The binder covers a largely helical surface of Cmr5, a type III-B CRISPR-associated protein from Lentisphaerota. This surface has a mostly nonpolar center with charged residues around its rim.

Target sequence: MNLEQIRAHNALTATQNPDRRLRGEYVKKIPAMIIQNGLLGAIAFALGKKDNDYKNIFSAVLTHLSSDQIRLNLETQPEALEVFLEALAGESSAVLRAITTETLAYLNYLRRFVAKEE

Starting binder, the first template: SKEEEERRLRIRGIIFVLLIRQIARAIRNGEDSSEFREALEELLSKFNPEELKKLFKFAREYAREN

The predicted pose of the binder on its target:
């Protein structure tokens, strides 16, 4: 599978997870938040929220980044977002930029598939 | 464990700094900061005074280095 196919597959699978509801109105907001405040800032915002709507989306991102074909060595559970944030805070600018670029590319597919399911 | 608790508080210190920076950026740009302020208030509401003291210590350390 090429990278575009991996992104699409993982995004489709994420929309089909009965334990982690994704809502299109929130998925739409995350790319601008990442561009404006950075990936770390966007995750920090999600972790500060009372409800799980943004956390669920970043958990789907973490699952994608952790998949064998992408190979980030991170957990996929909600509490893993805190570990993910900590790991990202320790990365070089180049690595953080690469992860951010991949996250935005994945979110393009996720946004489309979540809209389709609604 | 005590080590896990301190790691958790250190992570919360990072989140605190990042939320403060988002609030400051929104104010500087004339944008609405209310959702970031609400997230910050929710973050801090979960800790007693001793935990907050450690959280702010870690926040200062992170801000100094980043």
């Amino acid at each position: 599978m090429n990278l575009e196919q991996i992104r699409a597959h993982n995004a489709l699978t994420a929309t089909q997870n009965p334990d982690r509801r994704l809502r299109g109105e929130y998925v739409k907001k995350i790319p601008a938040m990442i561009i404006q405040n950075g990936l770390l800032g966007a995750i920090a915002f999600a972790l500060g929220k009372k409800d799980n709507d943004y956390k669920n989306i970043f958990s789907a991102v973490l699952t994608h980044l952790s998949s064998d074909q992408i190979r980030l060595n991170l957990e996929t559970q909600p509490e893993a977002l805190e570990v993910f944030l900590e790991a990202l805070a320790g990365e070089s600018s180049a690595v953080l930029r690469a992860i951010t670029t991949e996250t935005l590319a994945y979110l393009n597919y996720l946004r489309r598939f979540v809209a389709k399911e609604e | 464990s005590k080590e896990e608790e301190e790691r958790r508080l250190r992570i919360r210190g990072i989140i605190f700094v990042l939320l403060i920076r988002q609030i400051a950026r929104a104010i500087r740009n004339g944008e609405d900061s209310s959702e970031f302020r609400e997230a910050l208030e929710e973050l801090l509401s979960k800790f007693n005074p001793e935990e907050l003291k450690k959280l702010f210590k870690f926040a200062r350390e992170y801000a100094r280095e980043n």

The binder's first helix lies across the target's L40, A44, L47 and L85, with salt bridges to E82 and E86, while its second covers F45 and G48. Mutations are always in the binder. All structures and binding effects here are computed predictions, not laboratory measurements.

## Design 1

What follows from L to F at position 18 and E to K at position 31?

Result: Predicted binding is weaker. Binder L18 rests against the target's L40 and A44, and loop residue E31 grazes its Q36. The mutant has no reliable placement; the ring may be too bulky, but the charge reversal could also matter.

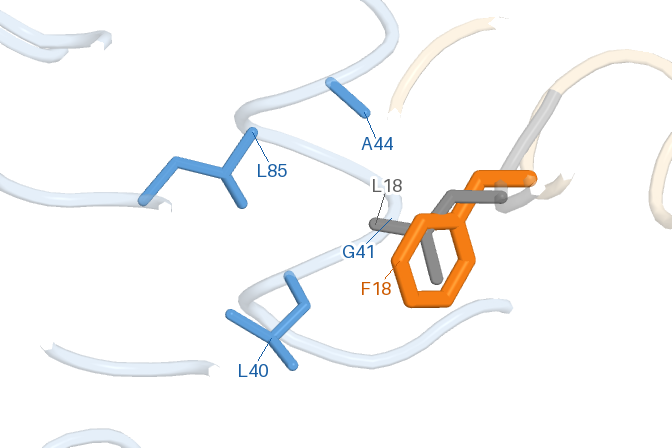
L to F at position 18 near target L40, G41, A44 and L85, with the old side chain gray, the new orange and the target blue. Throughout, dashed lines are the polar contacts of just the one model drawn; some don't hold up in repeat predictions, and the text doesn't count them.

## Design 2

How does R to M at both positions 7 and 25 fare?

Result: The model predicts weaker binding. These first-helix arginines supply a salt bridge to target E86 and a hydrogen bond to target N37, respectively. Methionine can replace neither, which may explain why the binder's position becomes uncertain.

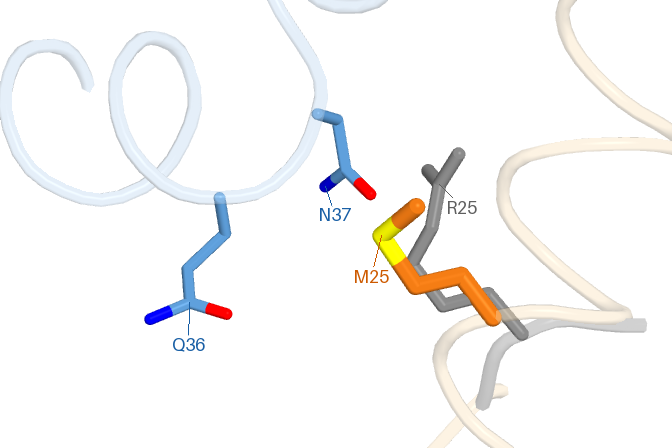
R to M at position 25 beside target Q36 and N37.

## Design 3

What about Y to M at position 62 and N to Y at position 66, near the binder's end?

Result: Predicted binding weakens. Both original residues only brush target A89, with Y62 also skimming L40. Such light contacts do not explain why the mutant lacks a dependable docking position.

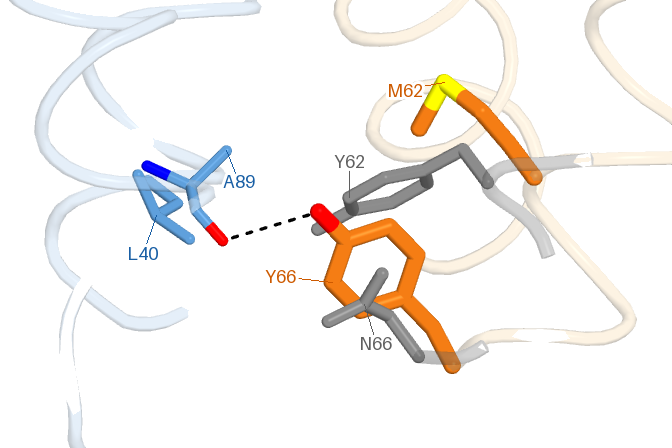
Y to M at position 62 and N to Y at position 66 near target L40 and A89.

## Design 4

How does the first helix take R to N at position 12 and I to Y at position 15?

Result: Binding is expected to be weaker. Binder R12 pairs with target E82, and I15 nestles among target A44, L47 and L85. The new arrangement is uncertain; asparagine lacks the charge, and tyrosine may crowd the nonpolar patch.

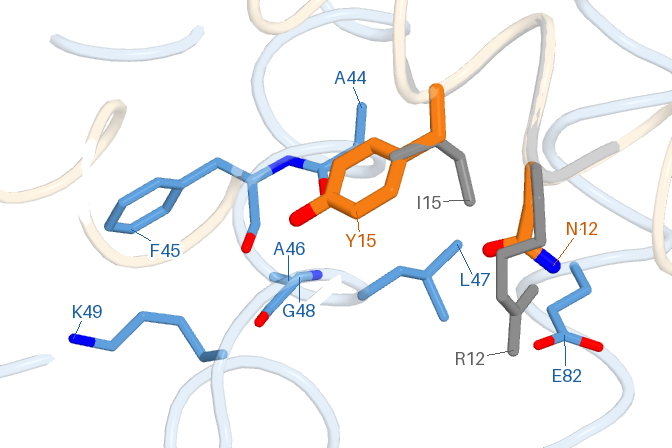
R to N at position 12 and I to Y at position 15, overlaid on the template's pose, near target A44 through K49 and E82.

## Design 5

In the second helix, what do E to R at position 35 and F to M at position 36 do?

Result: They weaken predicted binding. Both original residues lean on target F45, and the mutant cannot be placed reliably. Arginine might be repelled by target K49, though the mutations' effects cannot be separated.

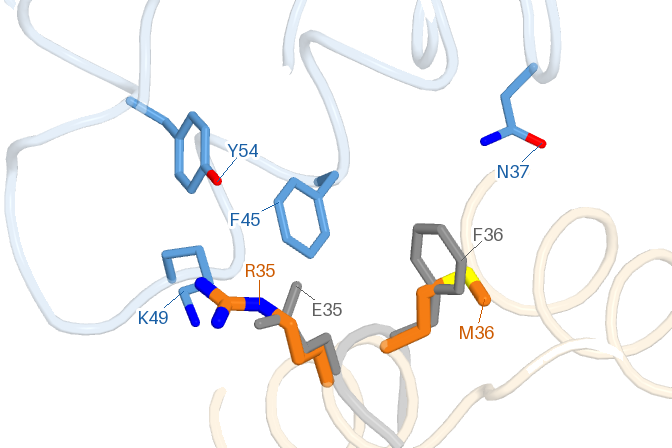
E to R at position 35 and F to M at position 36, overlaid on the template's pose, near target N37, F45, K49 and Y54.

## Design 6

What comes of R to Q at position 10 and E to A at position 35?

Result: Weaker binding is predicted. Binder R10 only skims target E86, while E35 lies against target F45. No trustworthy complex emerges, perhaps because alanine covers less of that ring.

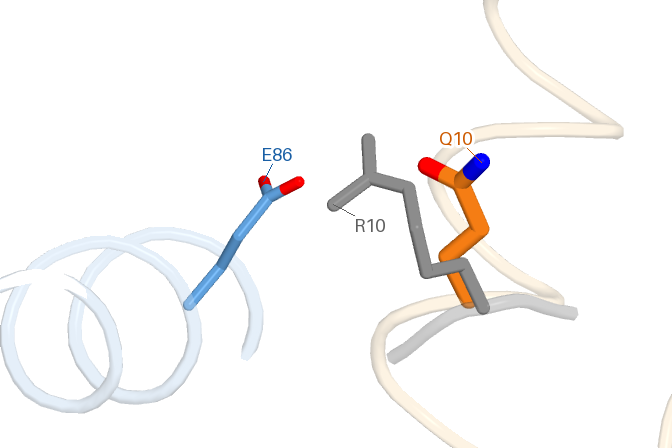
R to Q at position 10, overlaid on the template's pose, beside target E86.

## Design 7

Where do R to Y at position 7 and R to K at position 12 lead?

Result: Predicted binding is weaker, so the starting binder remains the template. Lysine keeps the charge that pairs with target E82, but tyrosine cannot reproduce the salt bridge to E86. With the docking uncertain, that loss is only a suspect.

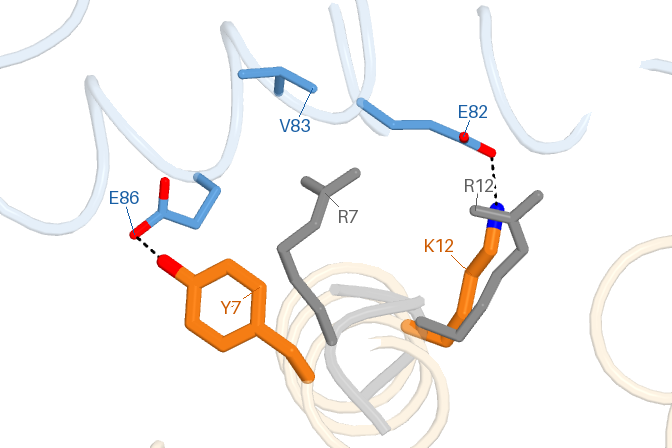
R to Y at position 7 and R to K at position 12 near target E82, V83 and E86.

## Design 8

What does F to H at position 36 do alone?

Result: Predicted binding is stronger, and this becomes the template. The smaller, more polar ring still meets target F45. Binder Q22 gains a hydrogen bond to target N37, and binder E35 a salt bridge to target K49, suggesting that histidine lets its neighbors settle better.

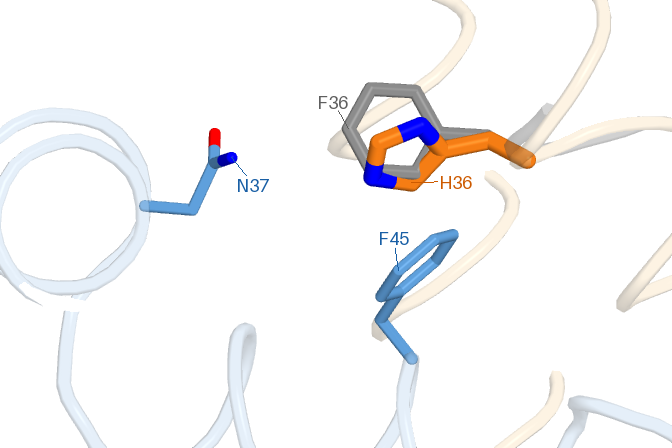
F to H at position 36 near target N37 and F45.

## Design 9

How do E to M at position 35 and K to R at position 46 affect the second helix?

Result: Predicted binding is much stronger, and both mutations join the template. Methionine keeps contact with target F45 and gives up the salt bridge to target K49, which binder E38 takes over.

Binder K46 has no steady partner, whereas R46 hydrogen-bonds to the target backbone at L47, G48 and K49, despite the like charge of target K55 nearby. Arginine's broad tip suits backbone carbonyls, though this pair alone cannot assign credit.

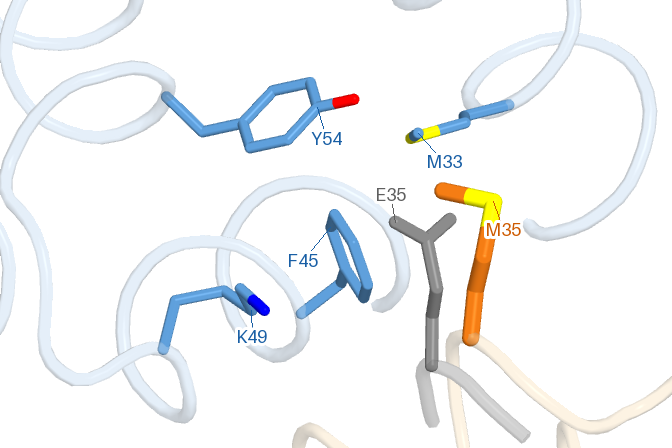
E to M at position 35 among target M33, F45, K49 and Y54.

## Design 10

What happens with Q to M at position 22 and L to H at position 43?

Result: The prediction is for stronger binding, giving a new template. Methionine trades glutamine's hydrogen bonds to target N37 and G41 for broader packing across M33, N37, G41 and F45. Histidine keeps the backbone hydrogen bond to target G48 and also nestles against it. Either added contact could help.

Meanwhile, binder R25 moves its hydrogen bond from target N37 to the Q36 backbone, and binder H36 leaves target F45.

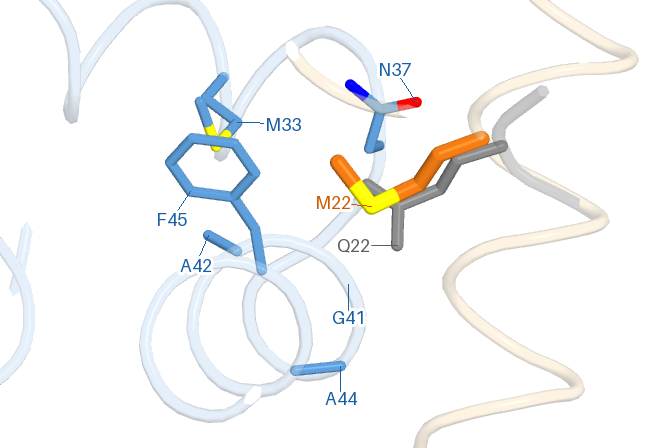
Q to M at position 22 among target M33, N37, G41, A42, A44 and F45.

## Design 11

What is the effect of L to Y at position 18?

Result: Predicted binding is far weaker. Leucine touches target L40 and A44; tyrosine touches L40 and G41. The binder shifts and its R12 loses the salt bridge to target E82. As with phenylalanine earlier, a ring seems too large here.

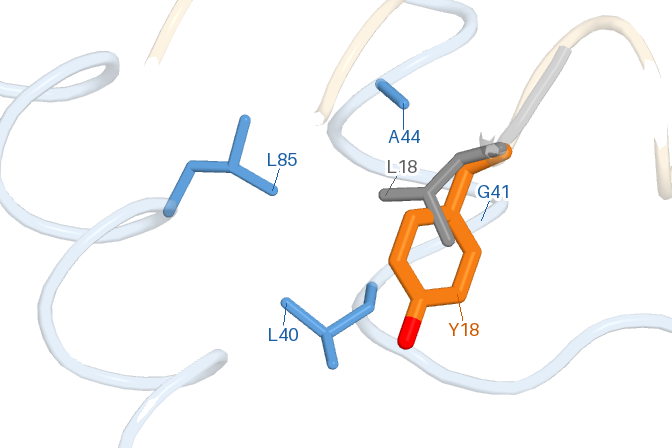
L to Y at position 18 near target L40, G41, A44 and L85.

## Design 12

How about R to E at position 12 and M to F at position 22?

Result: Binding weakens in the prediction. Glutamate cannot pair with the similarly charged target E82. Phenylalanine retains target N37 but loses M33, G41 and F45, perhaps because a rigid ring cannot follow the surface as methionine does.

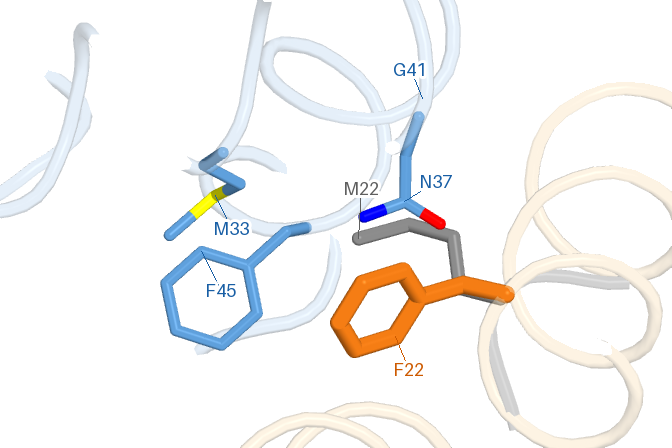
M to F at position 22 near target M33, N37, G41 and F45.

## Design 13

What does the reversal M to E at position 35 do?

Result: Predicted binding is about the same, and the template stays. Its methionine touches target K29 and F45, while glutamate keeps only F45. This suggests that R46 drives much of the gain in design 9.

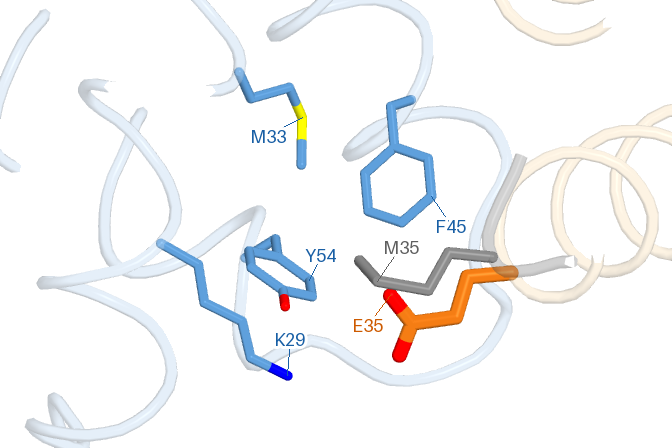
M to E at position 35 near target K29, M33, F45 and Y54.

## Design 14

And M to I at position 35?

Result: Predicted binding hardly changes, and methionine is retained. Isoleucine also holds target F45 without K29, so the K29 contact appears dispensable.

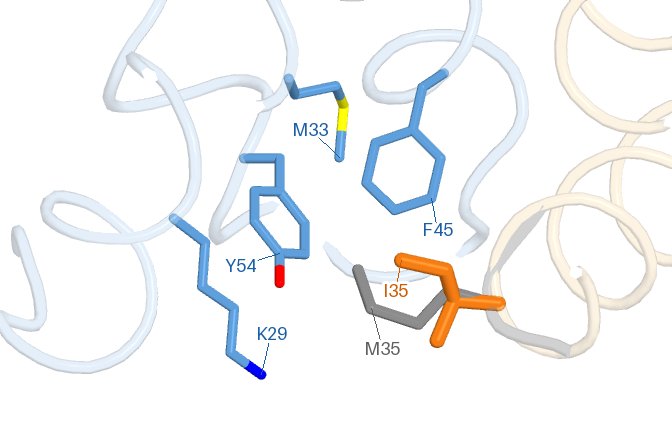
M to I at position 35 near target K29, M33, F45 and Y54.

## Design 15

What do L to F at position 19 and S to M at position 45 bring?

Result: Much weaker binding is predicted. Binder L19 meets target F45, and phenylalanine adds A44 and G48. Yet binder M22 loses target M33 and binder E38 its bridge to K49, so the ring may wedge the surfaces apart. At binder position 45, serine grazes target K50, while methionine finds no steady partner.

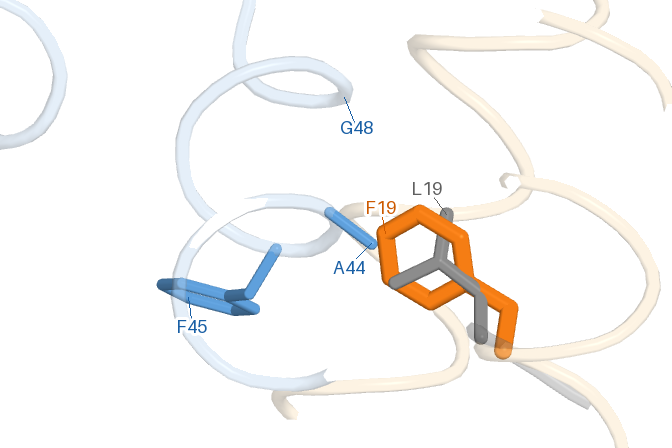
L to F at position 19 beside target A44, F45 and G48.

## Design 16

How do L to D at position 19 and H to Q at position 43 fare?

Result: Predicted binding weakens sharply. The original residues sit against target F45 and G48, respectively, and the mutant has no credible placement. Burying aspartate's charge beside F45 is a plausible cause, though glutamine may contribute.

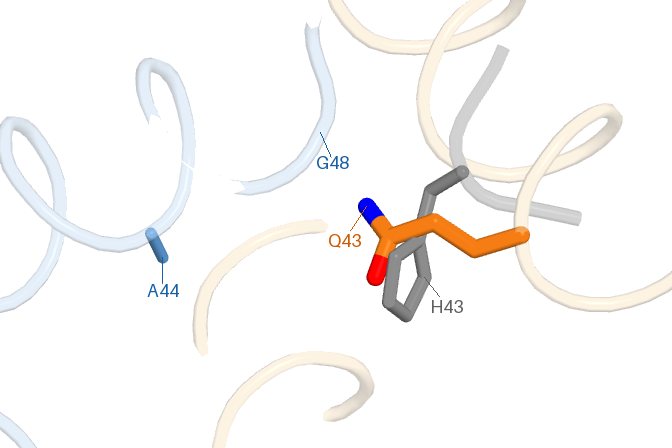
H to Q at position 43 near target A44 and G48.

## Design 17

What follows from R to A at position 12 and F to E at position 58?

Result: Predicted binding is essentially unchanged, and the template stands. Alanine loses the salt bridge to target E82, but binder R10 gains one to E86, possibly compensating. Position 58, in the third helix, has no steady target contact before or after.

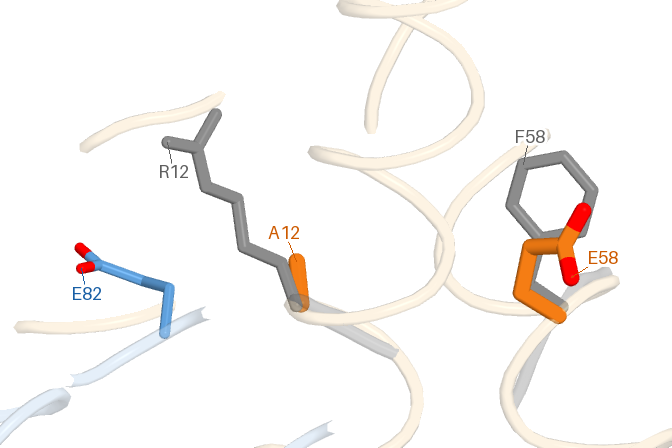
R to A at position 12 and F to E at position 58, with target E82.

## What the target wants

Design 10 is the best overall, with a confidently modelled interface and much stronger predicted binding than the start. It carries M22, M35, H36, H43 and R46.

Final sequence: SKEEEERRLRIRGIIFVLLIRMIARAIRNGEDSSMHREALEEHLSRFNPEELKKLFKFAREYAREN

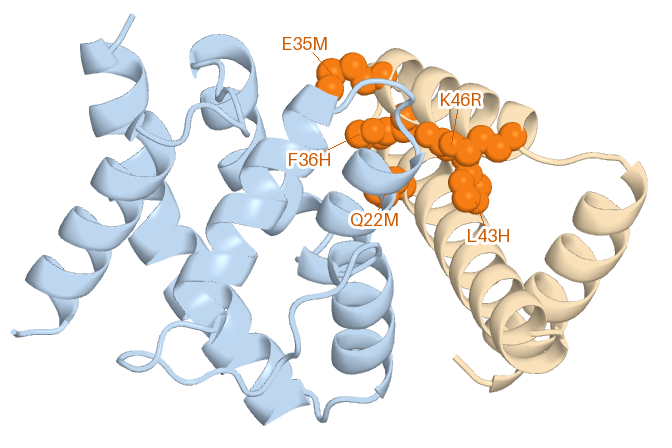
The final complex, with the target pale blue, the binder pale orange and the changed side chains as orange spheres.

The predictions favor nonpolar, nonaromatic side chains in the binder's first helix: I15 and L18 over target A44 and its leucine neighbors, L19 against F45, and flexible M22 reaching from M33 to F45. In the second helix, they favor histidine at 36 and, from paired mutations, H43 against target G48 and R46 bonding to the nearby backbone. Position 35 accepts methionine, isoleucine or glutamate.

At the rim, the favored design sets R7 against target E86, R25 against Q36, and E38 and E42 against K49; its R12 bridge to E82 appears replaceable. The predictions argue most clearly against tyrosine at 18 and, less certainly, against aromatic rings at 15, 19 or 22, a negative charge at 12 or 19, and removing R7.